Substitutions in a minibinder against a Fusobacterium SH3b protein

The starting design was a 65-residue minibinder that laid two helices against an SH3b domain-containing protein from Fusobacterium. All structures and binding effects described here came from prediction, and none was measured.

Target sequence, possibly one domain of the protein: MKKILMFMMFLILSLTSLAERFVVSSKDGYANLRKEATTNSKVIMKVDNSTQITLLFKNGDWYYVEIFKNNPLLYAEGYIHKSQLELHPETYVVFSKDGYANLRRGTTINSEILDVLDNGEYVTKLDEVGEWYRVEYAAFDGGYIHKSQLKKYTK

Starting binder: MLEIIEKLIEAAKALLEILNEAYERAGNTSPELYQQIYITIMMIMTLHKIYFYVAKREERRQRRQ

Folding the sequences together gives this model.
């Protein structure tokens, strides 16, 4: 069991991906995590404001998300209405004359390209190194996008 | 490929349920079970990222046509 799990995590972490990050932001101080994409469905739990969540997919105005916390350990999935969510405050959008941005392993134009993002895709800025933003795109490494290919998301 | 990833996610979630039950029976105090639960959650989260990333890449490819 442990060997299989470790091997799969290694393989999975070698495959990079991007996921949109949201935070819970509700006038009530929390959002309802629901079993179904309706206001009539069972509430699995209440999720406090400022909780970071990962969007898995959208179903109209209902976002299917996953939530992870440590201490105590918590994993949950479910639907939250988009009105109770905001994009992460450090969200940037790919905005390039070329129509895309290169996600790179390092802070040079010769660095390995990990992925190519289309205009309109979102990333979360983690850090700034010279003319490069380090962004969240997978749990493994992060990556770098040149500042000129990103603009900060504004509603 | 997406079907295989879906089956792996289902299996990992089933394992998570079993581990959570065992942890509860052990009084929520077993360090070994805590570690196994943590690893299983990380696997589920990573498999989700891969599944939806692959689906997103397929959607991107179709839009470019």
């Amino acid at each position: 069991m442990k060997k299989i799990l470790m091997f799969m995590m290694f393989l999975i972490l070698s495959l990079t991906s991007l996921a949109e990050r949201f935070v819970v932001s509700s006038k009530d101080g929390y959002a309802n995590l629901r079993k179904e994409a309706t206001t009539n469905s069972k509430v699995i739990m209440k999720v406090d404001n400022s909780t970071q969540i990962t969007l898995l997919f959208k179903n109209g105005d209902w976002y299917y998300v996953e939530i992870f916390k440590n201490n105590p350990l918590l994993y949950a999935e479910g639907y939250i209405h988009k009105s109770q969510l905001e994009l992460h405050p450090e969200t940037y959008v790919v905005f390039s004359k070329d129509g895309y941005a290169n996600l790179r392993r390092g802070t040079t134009i010769n660095s390995e390209i990990l992925d190519v993002l289309d205009n309109g895709e979102y990333v979360t800025k983690l850090d700034e190194v010279g003319e490069w933003y380090r962004v969240e795109y997978a749990a493994f490494d992060g990556g770098y996008i040149h500042k000129s290919q990103l603009k900060k998301y504004t509603k | 490929m997406l079907e295989i990833i879906e089956k792996l996610i289902e299996a990992a979630k089933a394992l998570l349920e079993i581990l959570n039950e065992a942890y509860e029976r052990a009084g929520n105090t077993s360090p070994e079970l805590y570690q196994q639960i943590y690893i299983t959650i990380m696997m589920i989260m990573t498999l989700h990222k891969i599944y939806f990333y692959v689906a997103k890449r397929e959607e991107r490819r179709q839009r470019r046509q």

The middle of the binder's second helix packed against target F68, L73 and Y75, with L16 joining in from the first helix. Farther along, binder H48 and F52 met target L56, and the helix's basic end formed salt bridges with target D115, D118 and E121. Each candidate below carried several binder substitutions and was compared with the reference, the best design up to that point.

Candidate 1 combined E32->R, L47->K and Y53->R. E32 and L47 had no steady target contact, while Y53 packed and hydrogen-bonded against target D115. Predicted binding was far weaker, with no reliable pose. Arginine might seem a natural partner for aspartate, but all three substitutions added positive charge, and their effects could not be separated.

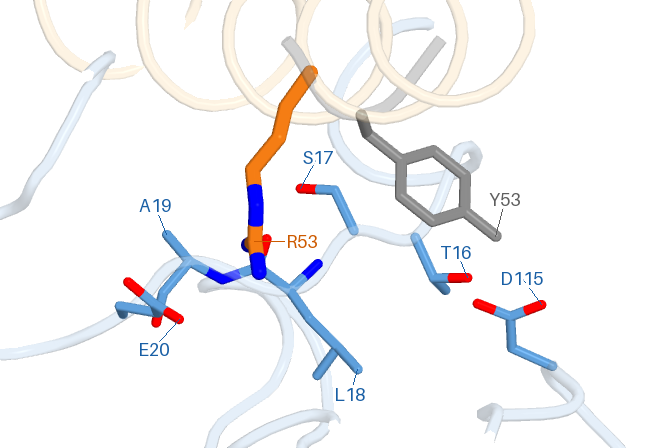
Y53->R, laid onto the reference pose near target L18, E20 and D115, with the old side chain gray, the new one orange and target residues blue. In every panel, a dashed line is a polar contact in that particular model; a bond that most other predictions lack is treated as absent in the text.

Candidate 2 carried I37->L, M43->N, R57->Y and R63->Y. I37 packed on target L73, M43 made no lasting contact, R57 grazed target D115, and R63 paired with target D118. Predicted binding hardly changed. L37 kept the packing, the other new residues made no steady contact, and binder R64 also lost its bridge to D118. The bridges to D118 therefore seemed dispensable.

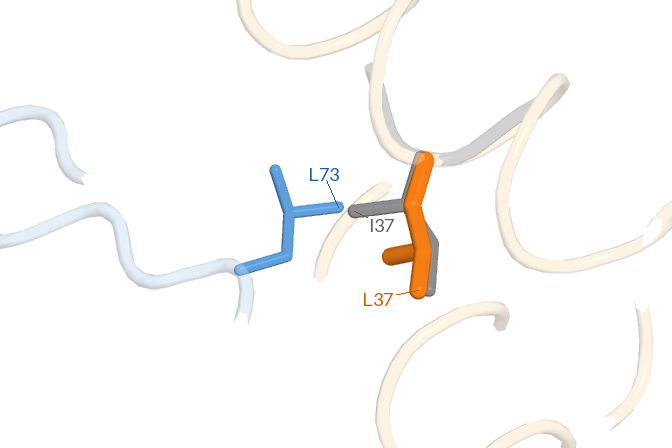
I37->L beside target L73, with the old binder laid onto the new pose.

In candidate 3, the substitutions were K13->Y, L16->R and K49->A. K13 formed a salt bridge with target E77, L16 rested on target Y75, and K49 brushed target A138 and A139. The result was much weaker predicted binding and no dependable pose. Removing a charge pair while putting a charge into a packing position may have undone the first helix's hold.

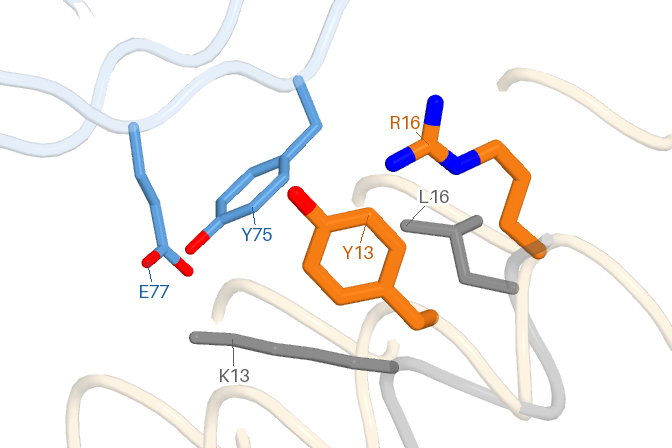
K13->Y and L16->R, laid onto the reference pose at target Y75 and E77.

Candidate 4 introduced L8->G, L47->I and F52->N. Of the old residues, only F52 held a steady contact, against target L56. Predicted binding stayed about level. The pose shifted, N52 settled against target A19, and binder Y53 stopped packing on target D115. An aromatic ring at 52 was apparently not essential.

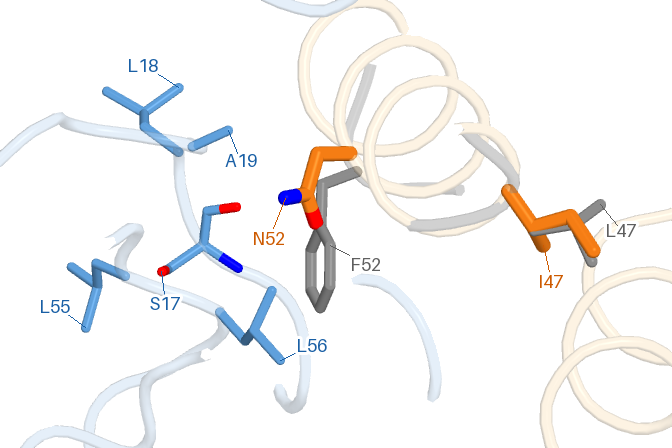
F52->N and L47->I near target A19 and L56, with the old binder laid onto the new pose.

Candidate 5 brought together I41->L, M45->K, I50->A and R64->K. I41 lay against target F68, L73 and Y75, and M45 against target E66, F68 and Y75. I50 had no steady partner, and R64 bridged to target D118. Predicted binding became far weaker, and no pose could be trusted. Lysine beside the aromatic rings may have paid more to shed water than E66 could return, though reshaping position 41 could also have hurt.

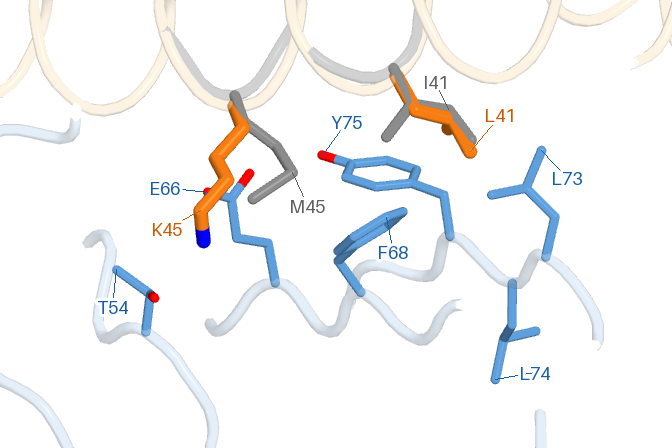
I41->L and M45->K, laid onto the reference pose by target E66, F68, L73 and Y75.

Candidate 6 contained L8->F, M43->Y, L47->I and Y53->N. Only Y53 had engaged the target steadily, at D115. This time predicted binding was weaker. N53 instead packed on target S17 and hydrogen-bonded to the backbone of target L18. The small amide may have been a poor exchange for a long side chain, although the new rings at 8 and 43 could have affected the binder itself.

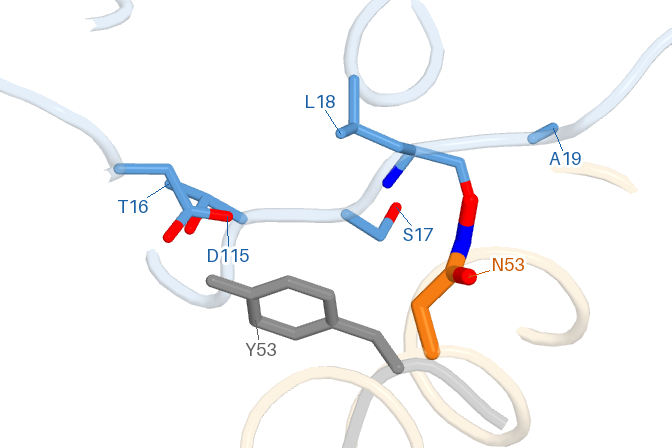
Y53->N near target S17, L18 and D115.

Candidate 7 used L8->Y, L15->V and F52->K. Neither binder leucine had a steady target contact, while F52 packed on target L56. Far weaker predicted binding followed, without a credible pose. Losing the ring was an unlikely explanation by itself, since asparagine had been tolerated at 52. The contacts left the cause open.

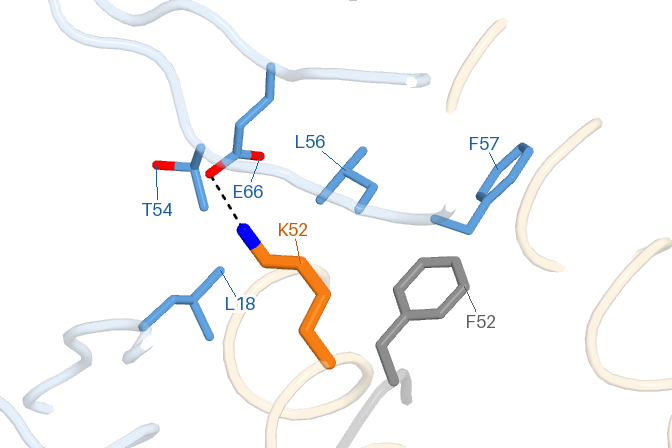
F52->K near target L18, L56 and E66.

Candidate 8 made the substitutions I41->F, I44->V and R60->M. I41 sat on target F68, L73 and Y75, and I44 on Y75. R60 bridged to target D115 and E121 and hydrogen-bonded to the backbone of target V116. Predicted binding was much weaker, leaving no reliable pose. Methionine could replace none of those polar bonds, and the resized side chains may also have spoiled the hydrophobic fit.

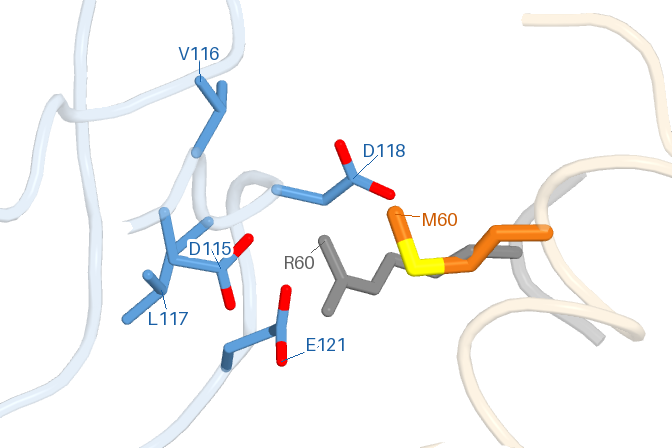
R60->M, laid onto the reference pose by target D115, V116 and E121.

Candidate 9 joined Y34->Q, M45->L, F52->R and Y53->R. Y34 hydrogen-bonded to target N70 and packed on target L73. M45 covered target E66, F68 and Y75, F52 met target L56, and Y53 met target D115. Predicted binding was essentially unchanged. In a shifted pose, L45 kept methionine's partners, R52 paired with target E20, and R53 packed on target A138. Q34 only skimmed L73, and binder Y38 left F68, so gains may have offset losses. Evidently Y53->R, also present in candidate 1, could be tolerated in some settings.

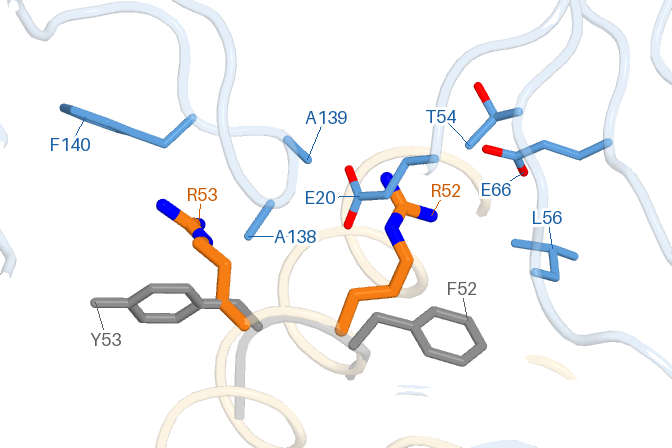
F52->R and Y53->R near target E20, L56 and A138, with the old binder laid onto the new pose.

Candidate 10 comprised F52->A, K56->R and R60->K. F52 packed on target L56, K56 paired with target E121, and R60 bound target D115, E121 and the V116 backbone. Predicted binding was stronger, and this became the reference, carrying all three substitutions forward. The pose moved, and R56 now packed on target L18, bridged D115 and E121, and hydrogen-bonded to the V116 backbone. K60 retained D115 and V116, while A52 just brushed target S17. Binder Y53 lost its packing on D115, and binder R64 its bridge to target D118. Arginine's broad charged tip can serve several oxygen atoms at once, which plausibly suited position 56, though the gain belonged to the whole set.

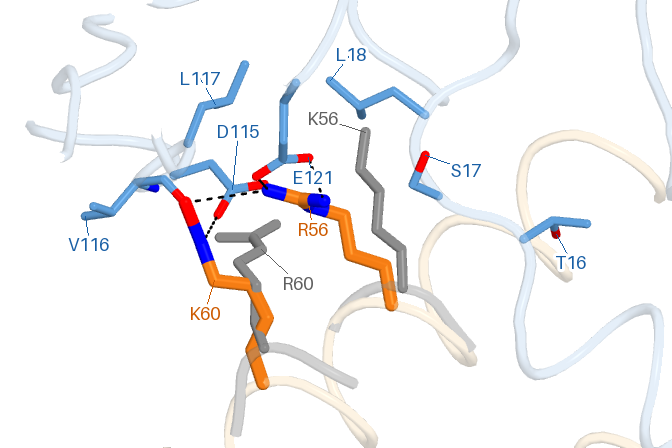
K56->R and R60->K by target L18, D115, V116 and E121, with the old binder laid onto the new pose.

Candidate 11 added I4->R, M45->I, Y51->H and R57->Q. In the reference, M45 packed on target F68 and Y75, Y51 grazed target F10, and I4 and R57 had no steady contacts. The outcome was stronger predicted binding, so this became the reference with all four substitutions. I45 kept both rings, Q57 lightly touched target D115 and Y137, and R4 and H51 had no steady partner. As the pose shifted, binder H48 moved its hydrogen bond from target E66 to E77. The stiffer, branched isoleucine may have seated the helix better, but the contacts did not clearly explain the gain.

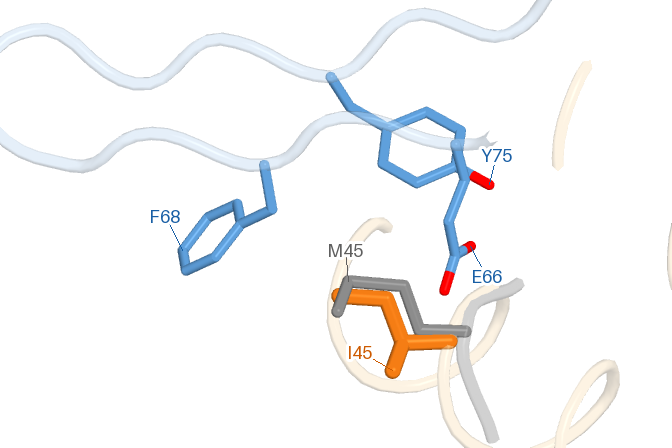
M45->I near target E66, F68 and Y75.

Candidate 12 consisted of R4->I, M43->A, I45->M and R56->K, three of them returns to starting residues. R4 and M43 lacked steady contacts, I45 lay on target F68 and Y75, and R56 held target L18, D115, V116 and E121. Predicted binding came out weaker. M45 kept both rings and added target E66, but K56 retained only the E121 bridge. That shrunken network was the likeliest cause.

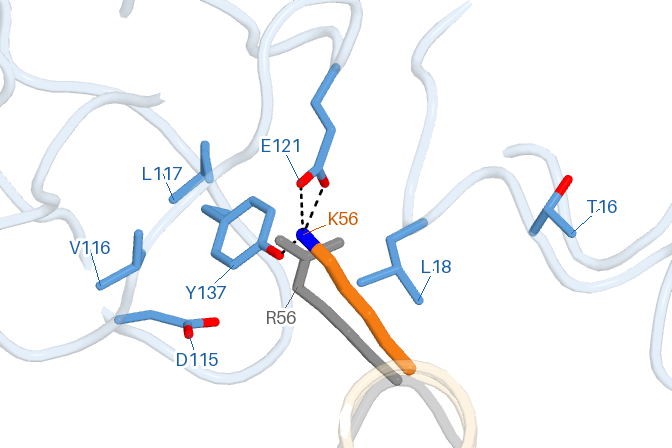
R56->K near target L18, D115, V116 and E121.

Candidate 13 carried I44->M, A52->E, K60->R and R63->K. I44 packed on target Y75, K60 bound target D115 and V116, and A52 and R63 only grazed target S17 and D118, respectively. Predicted binding was weaker than the reference's. M44 kept Y75, K63 had no steady partner, R60 added target E121, and E52 packed on target L18 and A19, hydrogen-bonding to the A19 backbone. Binder I41 gained target L73, but binder K13, I45 and Y53 lost packing on target E77, Y75 and Y137, respectively. The new contacts may have come at the expense of the established fit.

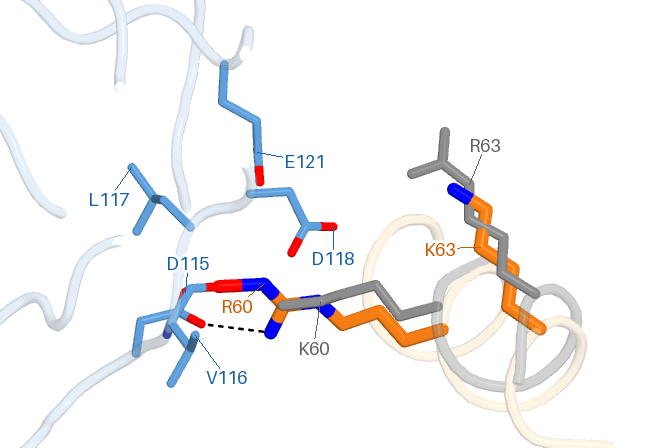
K60->R and R63->K near target D115, D118 and E121, with the old binder laid onto the new pose.

Candidate 14 introduced L8->E, S30->D and M43->T, in the first helix, the connecting loop and the second helix. None of the old residues contacted the target steadily. There was little difference in predicted binding. The pose shifted, but the new residues also made no steady contact, which probably explained the tolerance.

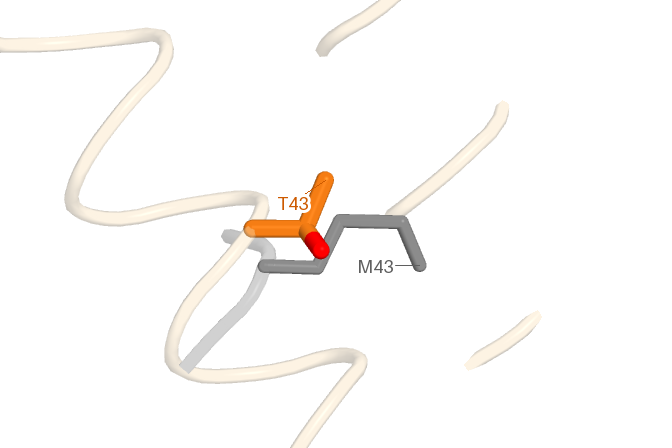
M43->T, with no target residue close enough to be drawn.

Candidate 15 combined Y34->F, Y38->V, A55->F and R56->Y. Y34 hydrogen-bonded to target N70 and N71 and packed on target L73, while Y38 covered L73 and target F68. A55 had no steady partner, and R56 held target L18, D115, V116 and E121. The set gave weaker predicted binding. In a shifted pose, F34 kept only its packing, V38 scarcely reached L73, and F55 found no partner. Y56 packed on L18 and target Y137 and hydrogen-bonded to E121 and Y137, but could form no salt bridge. Despite some new contacts elsewhere, both ends of the interface had probably loosened.

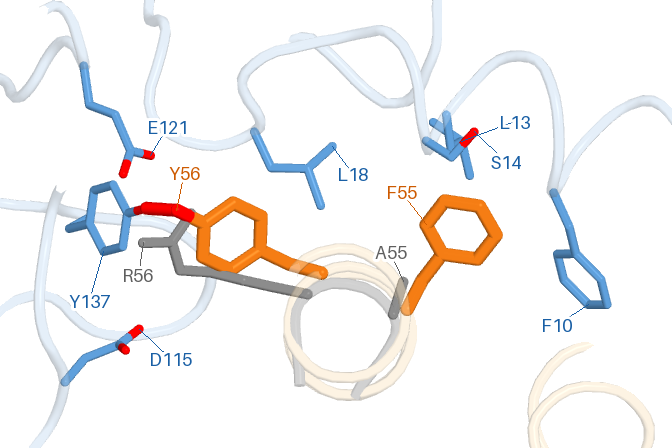
R56->Y and A55->F near target L18, D115, E121 and Y137.

Candidate 16 contained I37->Y, Y38->I, R56->V and K60->I. I37 packed on target L73, and Y38 on L73 and target F68. R56 and K60 shared target D115 and the V116 backbone, with R56 also reaching target L18 and E121. Predicted binding was far weaker. The pose shifted, and Y37 and I38 kept L73, but I38 missed F68. V56 and I60 made only glancing contacts, and binder Y53 left target Y137 and A138. Short hydrophobic side chains probably left the acidic patch without suitable partners.

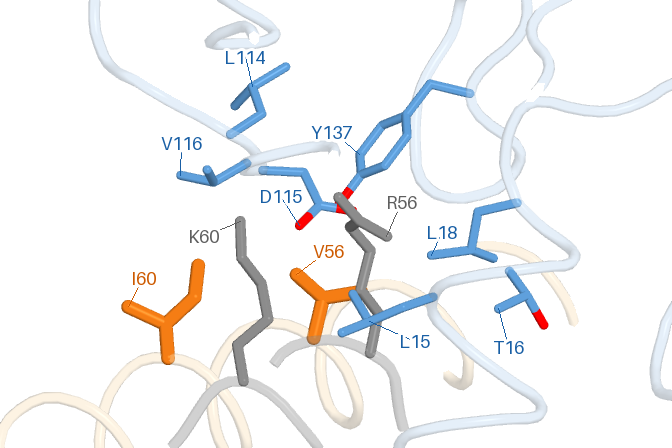
R56->V and K60->I near target L18, L114, D115 and V116.

Candidate 17 used I41->L, H48->M, R56->G and K60->W. I41 packed on target F68 and Y75, and H48 lay on target L56 while hydrogen-bonding to target E77. R56 and K60 held the region around target D115. Much weaker predicted binding resulted, with no trustworthy pose. Losing both charges and the histidine's hydrogen bond could explain this, and glycine may also have destabilized the helix.

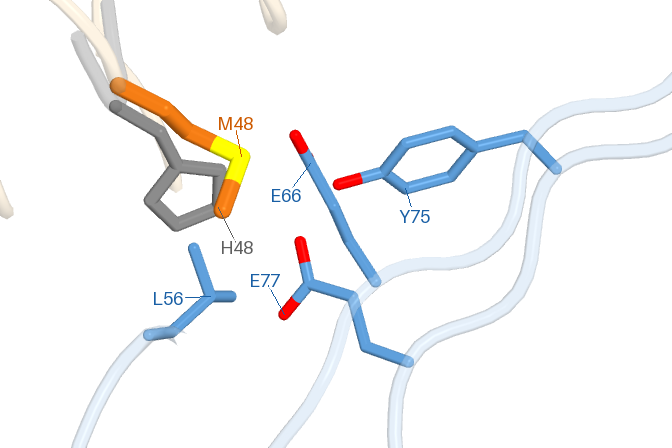
H48->M, laid onto the reference pose near target L56, E66, Y75 and E77.

The best design overall was candidate 11, with a confidently modelled interface and far stronger predicted binding than the start. It carried I4->R, M45->I, Y51->H, F52->A, K56->R, R57->Q and R60->K.

Final binder: MLERIEKLIEAAKALLEILNEAYERAGNTSPELYQQIYITIMMIITLHKIHAYVARQEEKRQRRQ

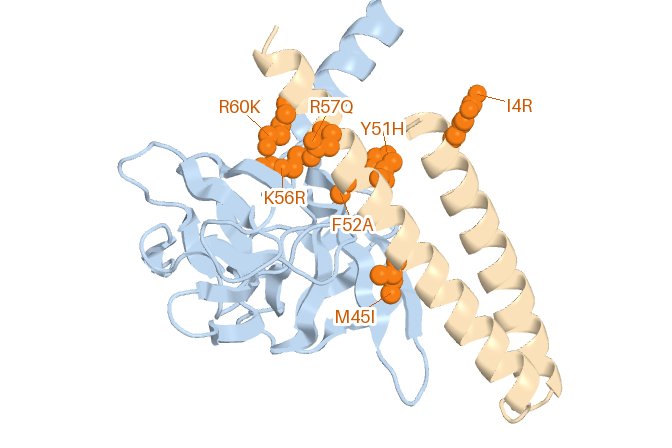
The final complex, with the target pale blue, the binder pale orange and the side chains that differ from the start as orange spheres.

The predictions favored a binder that held two chemically different patches. Target F68, L73 and Y75 suited hydrophobic or aromatic side chains at binder 16, 34, 37, 38, 41, 42, 44 and 45. Isoleucine was preferred at 41, and isoleucine, leucine and methionine all fitted at 45. Around this patch, binder K13 and H48 paired with target E77, and binder Y34 hydrogen-bonded to target N70 and N71. The acidic patch of target D115 and E121, with the V116 backbone, favored arginine at binder 56 backed by lysine at 60. Nearby, binder Y53 packed on target Y137 and A138, alanine sufficed at 52, and bridges to target D118 appeared optional.

Because substitutions always came in groups, these preferences remained inferences. The predictions argued against putting charge at binder 16 or 45, reshaping 41, shrinking 38, replacing arginine at 56, or removing the positive charge at 60.